The target is an HTH hxlR-type domain-containing protein.

Target sequence: MGEGNFERVKPLSPDMFAPGCPSNLTPFRIGDKWAGLVVQCLEEGPRRFSELRVPLRGVTSKVLTETLRALERDGMITRTAYDETPPRVEYELTSLGRTLFEPMEACRKWAAEHLPELVAAREAYPG

Starting binder sequence: PTERERLIRIINEINDDRKGMFNRMIDGIVSQIPSEREQRRVRASLKNLRNIFLGAMYQGMMEKV

Here is the predicted structure of the unmutated complex.
Amino acid sequence: MGEGNFERVKPLSPDMFAPGCPSNLTPFRIGDKWAGLVVQCLEEGPRRFSELRVPLRGVTSKVLTETLRALERDGMITRTAYDETPPRVEYELTSLGRTLFEPMEACRKWAAEHLPELVAAREAYPG
Amino acid sequence: PTERERLIRIINEINDDRKGMFNRMIDGIVSQIPSEREQRRVRASLKNLRNIFLGAMYQGMMEKV
């Protein structure tokens, strides 16, 4: 970083969540996945709706709108409409929203580390 | 891909069981709130947090796939 006058915030990659693209991992639970992914997309700074769609392959405009609204209602993001023509709308994590990264990382690390044990326990369970 | 498909199936089952656990915890918390309007608000917020953390665990499990 800092090798010239690059953008303040790197553009989101369409492969940000590949190879586990959310749309390719489900036949179910798509809605369960989007809120946390949106939070991750906002880590580096504010984003427009269209920018969020880039890595969130398979999300519909309706579902993304609902996800953003829920995050805003809970105080995790702010939505700012700039008085331009046409209006520019951006979403950004609040300070409260940024506190989610620590527990999210703990959850991710625990699950990754212990998946073999979880699988073994399920296979050993007398049914 | 049979082993991969089997592992993904197990991961999805684990995720479903954890969602059930969170739902029971949410029900317990919400049952202590006297206002039905506040119950609905708190439940919605807790479900959103549930989804965020289940998603993080899912991402972690999928790292092994």
């Amino acid at each position: 970083m800092g090798e010239g006058n690059f953008e303040r915030v790197k553009p989101l990659s369409p492969d940000m969540f590949a190879p586990g693209c959310p749309s390719n991992l489900t036949p179910f639970r798509i809605g369960d996945k989007w809120a946390g992914l949106v939070v991750q997309c906002l880590e580096e700074g504010p984003r427009r709706f269209s920018e969020l769609r880039v890595p969130l392959r398979g999300v519909t405009s309706k579902v993304l709108t609902e996800t953003l609204r829920a995050l805003e209602r809970d105080g995790m993001i702010t939505r700012t409409a700039y008085d331009e023509t046409p209006p520019r709308v951006e979403y950004e994590l609040t300070s409260l929203g940024r506190t989610l990264f620590e527990p999210m990382e703990a959850c991710r690390k625990w699950a990754a580390e212990h998946l073999p044990e979880l699988v073994a326990a399920r296979e050993a369970y007398p049914g | 891909p049979t082993e991969r498909e089997r592992l993904i199936r197990i991961i999805n089952e684990i995720n479903d069981d954890r969602k059930g656990m969170f739902n029971r915890m949410i029900d317990g918390i919400v049952s202590q709130i006297p206002s039905e309007r506040e119950q609905r608000r708190v439940r919605a917020s807790l479900k959103n947090l549930r989804n965020i953390f289940l998603g993080a665990m899912y991402q972690g499990m999928m790292e092994k796939v």

All structures and binding effects described here were predicted by computation, and none was measured.

## Candidate 1: positions 50, 57 and 62

Arg50Ala+Met57Leu+Met62Trp changed the binder's second helix. Arg50 had grazed the target's Asp32, Met57 had rested on its Cys107 and Ala111, and Met62 on its Leu25. Predicted affinity fell sharply. Leu57 kept the methionine's partners, Ala50 made no lasting contact, and Trp62 lay against the target's Cys21 and Pro22 instead. Trading flexible methionines for more constrained shapes may have spoiled the fit, but the three effects could not be separated.

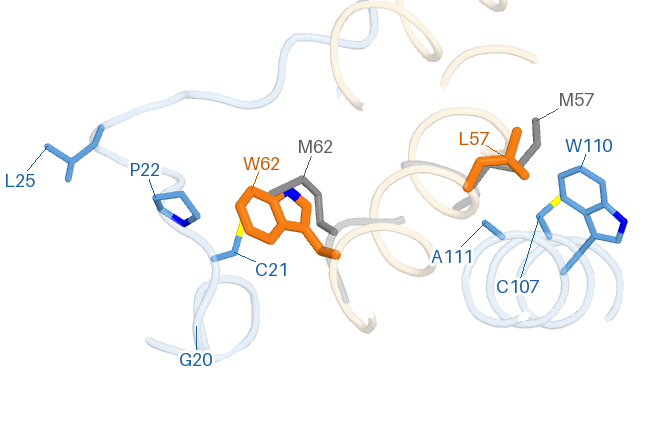
Met57Leu and Met62Trp near the target's Cys21, Pro22, Leu25, Cys107 and Ala111, with old side chains gray, new ones orange and target residues blue. Throughout, dashed lines are the polar contacts of just the one model drawn; only those that persist from model to model count as bonds in the text.

## Candidate 2: position 15

Asn15Ala replaced a first-helix residue that had no persistent contact with the target. Predicted affinity rose, and this became the running best. Alanine made no lasting contact either, and the binder's Tyr58 stopped leaning on the target's Leu25, so the contacts did not explain the gain. Alanine favors helices more than asparagine does and may have steadied this one.

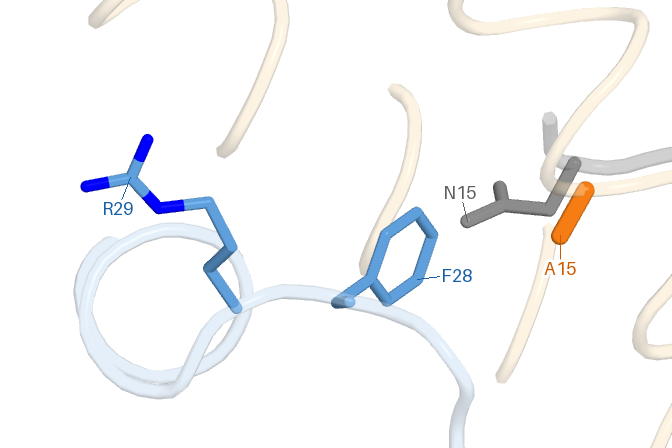
Asn15Ala with the target's Phe28 and Arg29.

## Candidate 3: position 63

Glu63Tyr removed a second-helix carboxylate that lay against the target's Arg108 and formed a salt bridge with it. The mutation was predicted to be severely damaging. Tyr63 hydrogen-bonded to the backbone of the target's Phe17, and the binder settled in a different position. It gained contacts with the target's Pro27 and Ile30, but its Ile14, Asp17 and Asn48 lost their links to the target's Leu118, Arg122 and Asp74, respectively. The original charge pair probably helped hold the binder in register.

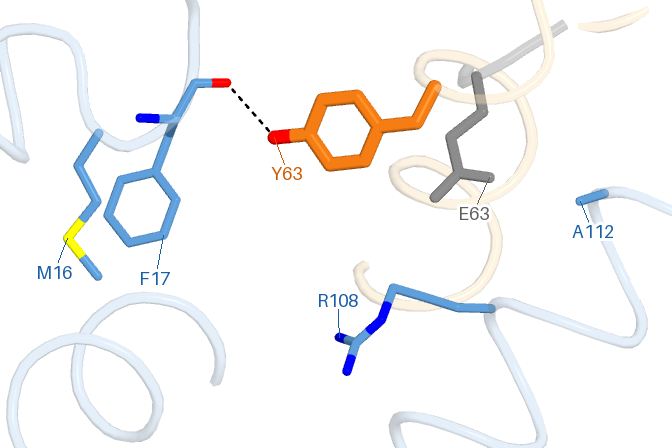
Glu63Tyr with the target's Phe17 and Arg108.

## Candidate 4: position 56

Ala56Val enlarged a small second-helix side chain that sat against the target's Met104. Predicted affinity fell. Valine still touched Met104 and the binder's Tyr58 regained the target's Leu25, but the binder's Glu63 no longer lay closely along the target's Arg108. A branched side chain may have been awkward where a methyl group sufficed.

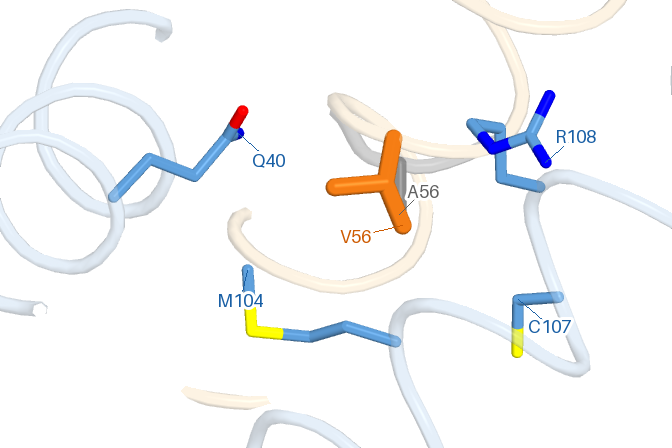
Ala56Val with the target's Gln40, Met104, Cys107 and Arg108.

## Candidate 5: position 18

In the first helix, Arg18Phe replaced an arginine that only brushed the target's Trp110 and Leu118. This was predicted to be advantageous, and the candidate took over as the running best. Phe18 made firm contact with both residues, and the binder's Met57 now reached Trp110 as well. An aromatic ring probably suited this nonpolar patch better than a charged group, joining both binder helices in one hydrophobic cluster.

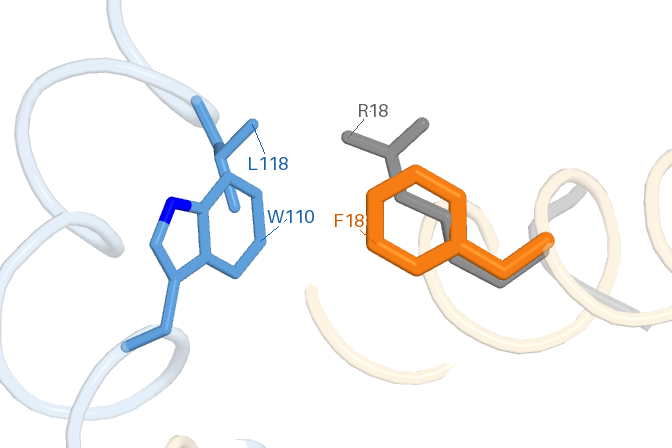
Arg18Phe with the target's Trp110 and Leu118.

## Candidate 6: positions 13, 17 and 56

Glu13Asp+Asp17Glu+Ala56Gly altered the lengths of two binder acids, both paired with the target's Arg122, and removed the methyl group touching its Met104. Predicted affinity dropped steeply. Both salt bridges survived, while Gly56 only skimmed the target's Met104, Cys107 and Arg108. Glycine could have left a gap and loosened the helix, although the altered reach of the acids may also have contributed.

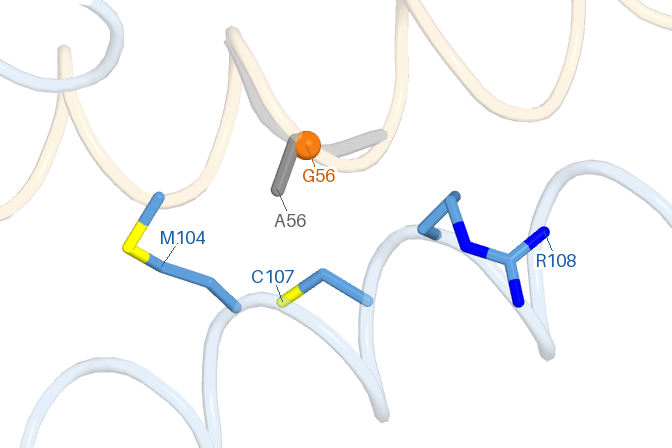
Ala56Gly with the target's Met104, Cys107 and Arg108.

## Candidate 7: position 51

Asn51Leu changed a polar second-helix residue that rested against the target's Asp32. The substitution was predicted to be damaging. Leucine kept that neighbor and found no new one. Covering a carboxylate with a side chain that cannot hydrogen-bond probably cost hydration without any hydrophobic return.

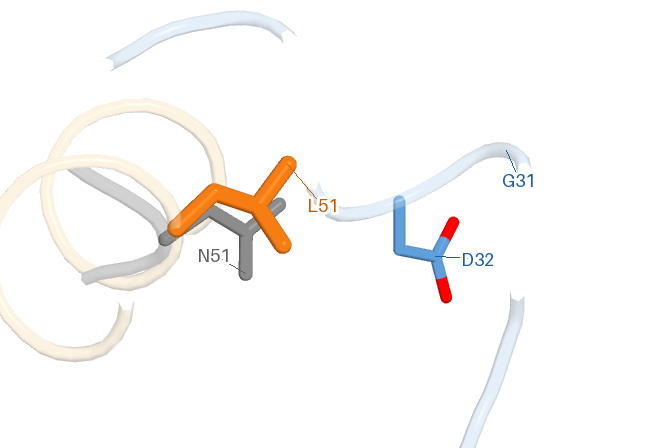
Asn51Leu with the target's Gly31 and Asp32.

## Candidate 8: position 11

Ile11Val shortened a first-helix side chain in contact with the target's Leu115. It was predicted to be tolerated, with no clear gain, and was not kept. Valine still reached Leu115, though the binder's Lys64 no longer did. The smaller branched hydrophobe apparently did much the same job.

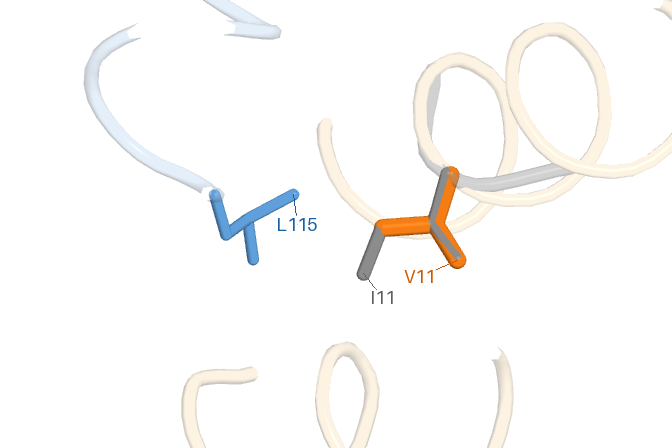
Ile11Val with the target's Leu115.

## Candidate 9: position 12

Asn12Asp put a negative charge on a first-helix residue lying against the target's Pro27. Predicted affinity was essentially unchanged, so Asn12 stayed. The similarly shaped aspartate kept the proline contact, suggesting that charge mattered little here.

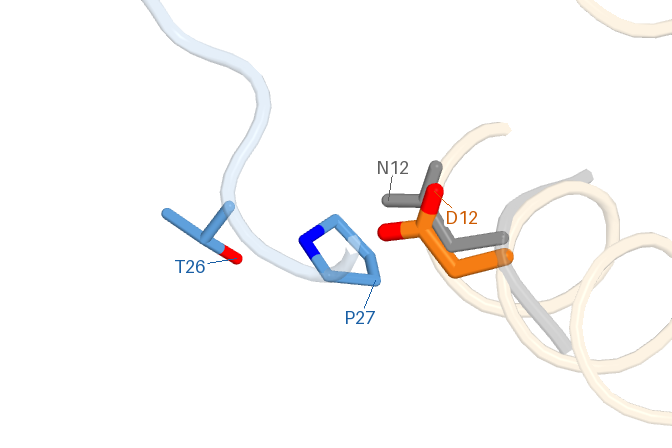
Asn12Asp with the target's Thr26 and Pro27.

## Candidate 10: position 17

Asp17Met took away one of the first-helix acids paired with the target's Arg122. Predicted affinity declined. Methionine found no stable partner, so the likely cost was a salt bridge given up for nothing. The binder's Glu13, facing the same arginine, apparently could not compensate.

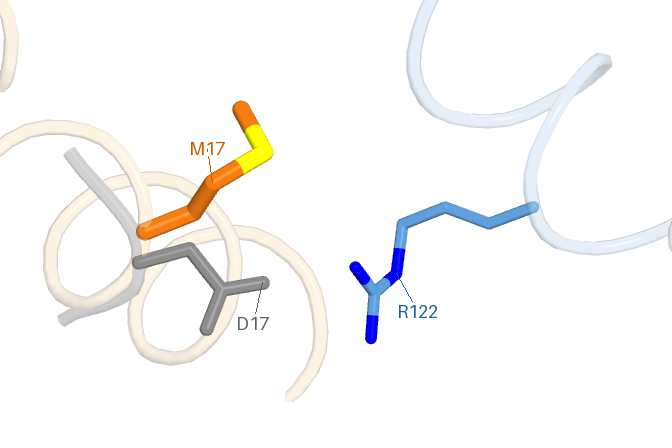
Asp17Met with the target's Arg122.

## Candidate 11: positions 44, 48 and 53

Ala44Arg+Asn48Leu+Phe53Leu reworked the second helix. Ala44 had grazed the target's Arg73, Asn48 had hydrogen-bonded to its Asp74, and Phe53 had covered its Leu100, Pro103, Met104 and Cys107. Together the mutations raised predicted affinity, and all three entered the running best.

Arg44 lay along the target's Arg73 despite their like charges. Leu48 exchanged the hydrogen bond for close contact with the target's Ala70, Leu71 and Asp74, while Leu53 kept the phenylalanine's partners except Leu100. New nonpolar burial at position 48 or an easier fit at 53 could explain the gain, but neither was tested alone.

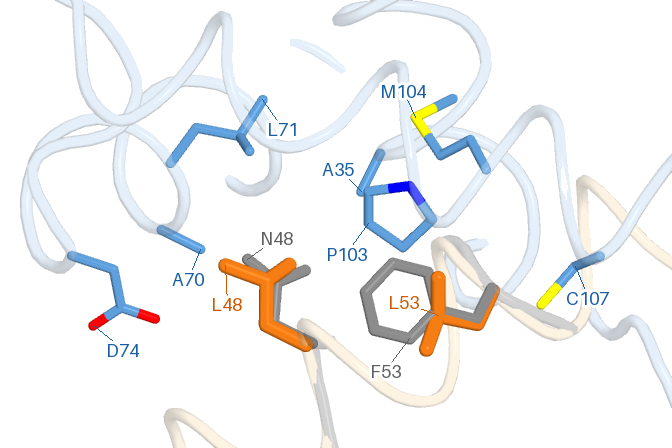
Phe53Leu and Asn48Leu with the target's Ala70, Leu71, Asp74, Pro103, Met104 and Cys107.

## Candidate 12: positions 8, 14 and 62

Ile8Leu+Ile14Val+Met62Pro involved both binder helices. Ile14 had nestled against the target's Leu118 and Arg122, whereas Ile8 and Met62 had no lasting target contact in the running best. The combination was predicted to be highly damaging.

Leu8 reached the target's Leu25, Val14 kept its partners, and Pro62 remained without one. The binder's Met57 and Met61 both lost the target's Ala111, and its Leu48 lost the target's Asp74. Proline lacks the backbone NH that a helix needs, so distortion near position 62 was a plausible cause, though not an isolated one.

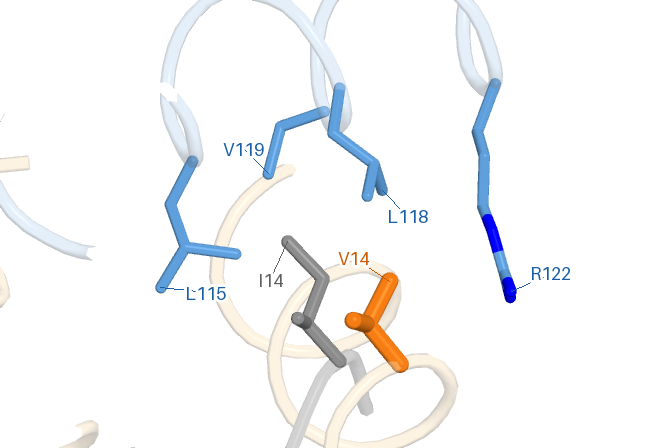
Ile14Val with the target's Leu115, Leu118, Val119 and Arg122.

## Candidate 13: positions 17, 56 and 57

Asp17Trp+Ala56Asn+Met57Phe enlarged three binder residues. Asp17 had paired with the target's Arg122, Ala56 had touched its Met104, and Met57 had spanned its Cys107, Trp110 and Ala111. A large fall in predicted affinity followed.

Trp17 made no lasting contact, Asn56 stayed on Met104, and Phe57 lost Ala111. The binder's Phe18, Tyr58 and Met61 also parted from the target's Leu118, Leu25 and Ala111, respectively. Added bulk may have wedged the surfaces apart, compounding the loss of the salt bridge.

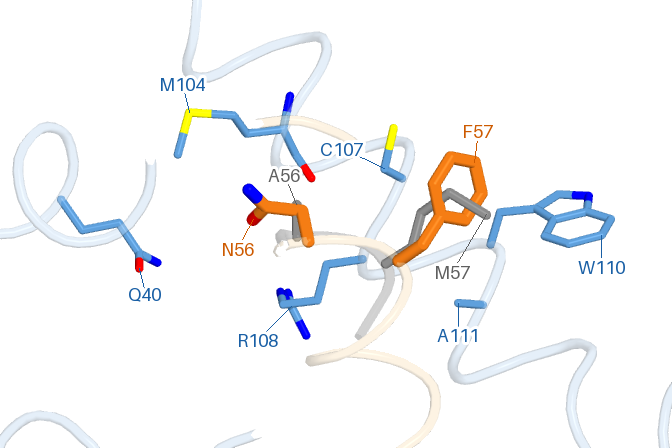
Met57Phe and Ala56Asn with the target's Met104, Cys107, Trp110 and Ala111.

## Candidate 14: position 44

Arg44Gln neutralized the binder residue lying alongside the target's Arg73. Predicted affinity held about level, and the running best kept its arginine. Glutamine preserved the contact without the like-charge pairing. This suggested that repulsion cost little here, and also that the positive charge was not the source of candidate 11's gain.

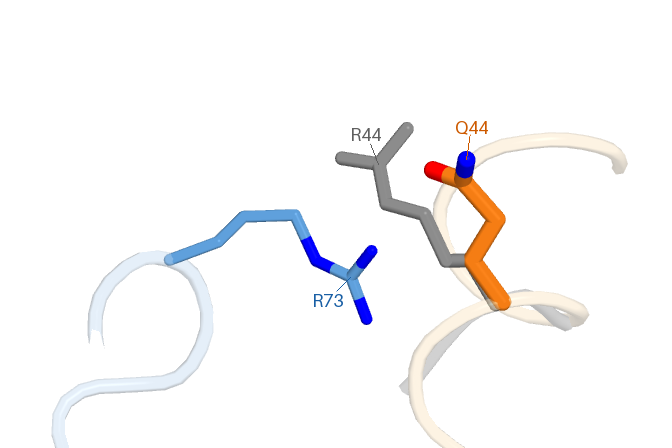
Arg44Gln with the target's Arg73.

## Candidate 15: positions 10, 55 and 60

Ile10Tyr+Gly55Ala+Gly60Leu added bulk to both binder helices. Ile10 had rested on the target's Val119, Gly55 had skimmed its Phe28, and Gly60 had lightly approached its Arg108, Ala111 and Ala112. Predicted affinity fell a long way.

Tyr10 spread over the target's Val119, Arg122 and Glu123, Ala55 grazed its Lys33, and Leu60 pressed against its Arg108 and Ala112. The binder's Ala56 also reached Arg108, but its Glu63 lost the salt bridge there and its Phe18 lost the target's Leu118. The glycines may have permitted a close approach that larger residues blocked, although the tyrosine could share the blame.

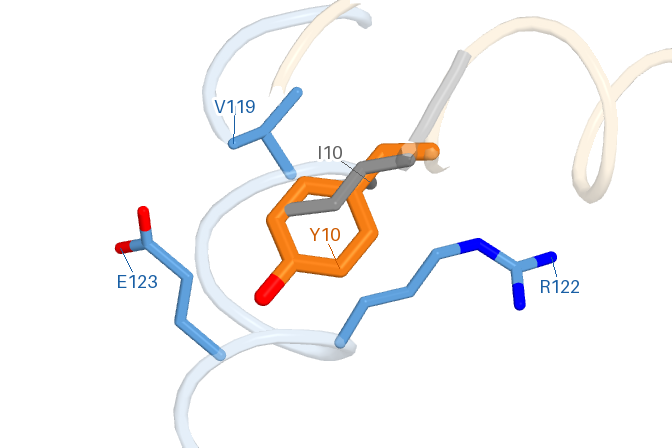
Ile10Tyr with the target's Val119, Arg122 and Glu123.

## Candidate 16: position 56

Ala56Trp put a large ring in place of the binder methyl group facing the target's Met104. The change was predicted to be damaging. Tryptophan reached the target's Gln40, Met104, Glu105 and Arg108, and the binder's Ala15 and Met62 picked up the target's Ile30 and Pro22. However, the binder's Met57 lost the target's Ala111, and its Gln59 lost a hydrogen bond to Gln40. As with valine, extra volume here seemed to disturb neighboring interactions that were worth more than the new ones.

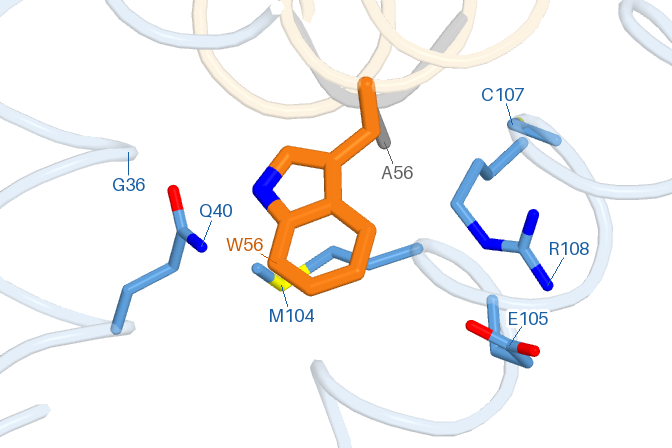
Ala56Trp with the target's Gln40, Met104, Glu105 and Arg108.

## Candidate 17: position 19

Lys19Tyr replaced a first-helix lysine that had no persistent target partner in the running best. The mutation was predicted to be tolerated but offered no advantage, and it was not carried forward. Tyr19 settled against the target's Ile30 while the adjacent Phe18 lost the target's Leu118, so one hydrophobic contact may have offset the other.

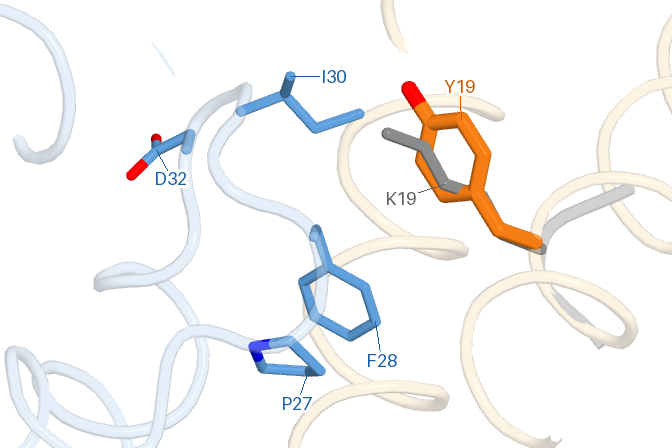
Lys19Tyr with the target's Pro27, Phe28, Ile30 and Asp32.

## Candidate 18: position 61

Met61Phe changed a second-helix residue bridging the target's Ala111 and Leu115. Predicted affinity hardly moved, and the methionine was retained. Phe61 kept both partners and added the target's Leu118, and the binder's Glu63 gained the target's Ala112. Meanwhile the binder's Phe18 lost Leu118 and its Met57 lost Ala111. The ring appeared mostly to take over surface that its neighbors had already covered.

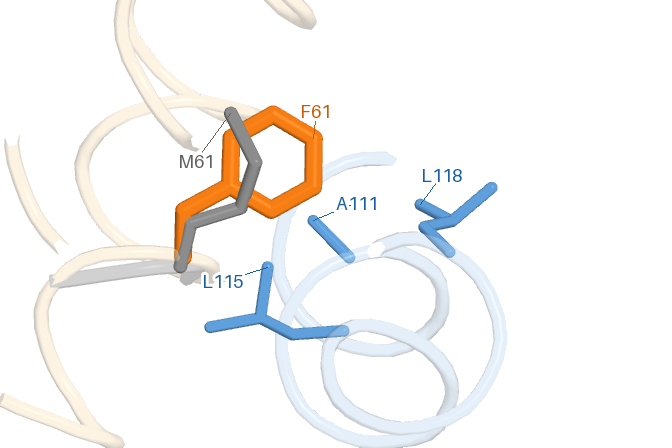
Met61Phe with the target's Ala111, Leu115 and Leu118.

## The resulting design

The overall best was candidate 11, carrying Asn15Ala+Arg18Phe+Ala44Arg+Asn48Leu+Phe53Leu relative to the start. Its predicted affinity was far higher than the starting binder's, and its interface was modelled with confidence.

Final binder sequence: PTERERLIRIINEIADDFKGMFNRMIDGIVSQIPSEREQRRVRRSLKLLRNILLGAMYQGMMEKV

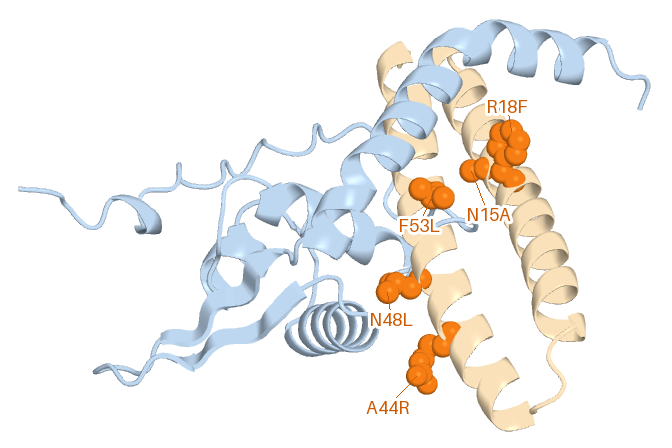
The final complex, with the target pale blue, the binder pale orange and side chains that differ from the start as orange spheres.

## What the predictions favor

The predictions favor a closely fitted hydrophobic surface along the target helices running from Pro103 to Val119. Binder positions 10, 11, 14, 52, 53, 57 and 61 supplied nonpolar side chains, with valine tolerated at 11 and phenylalanine at 61. The clearest single contact gain came from an aromatic ring at 18, against the target's Trp110 and Leu118. Leucines at 48 and 53 were favored as part of a combination, and alanine was preferred to asparagine at 15 without any lasting contact.

Around this core, the models favor binder acids at 17 and 63, facing the target's Arg122 and Arg108, and polar asparagine over leucine at 51, beside its Asp32. The final design also kept salt bridges from Arg6 and Glu13 to the target's Glu123 and Arg122, and hydrogen bonds from Ser45 and Gln59 to its Asp74 and Gln40, though these were not tested singly. Binder positions 12, 19 and 44 accepted the alternatives tried.

The predictions argue against enlarging the binder's Ala56 or trading its salt bridges for uncharged bulk. Less certainly, because they appeared only in combinations, they also discourage glycine at 56, replacing Met57, filling in Gly55 and Gly60, and proline at 62. Additional contacts brought no predicted benefit when they displaced ones the binder already had.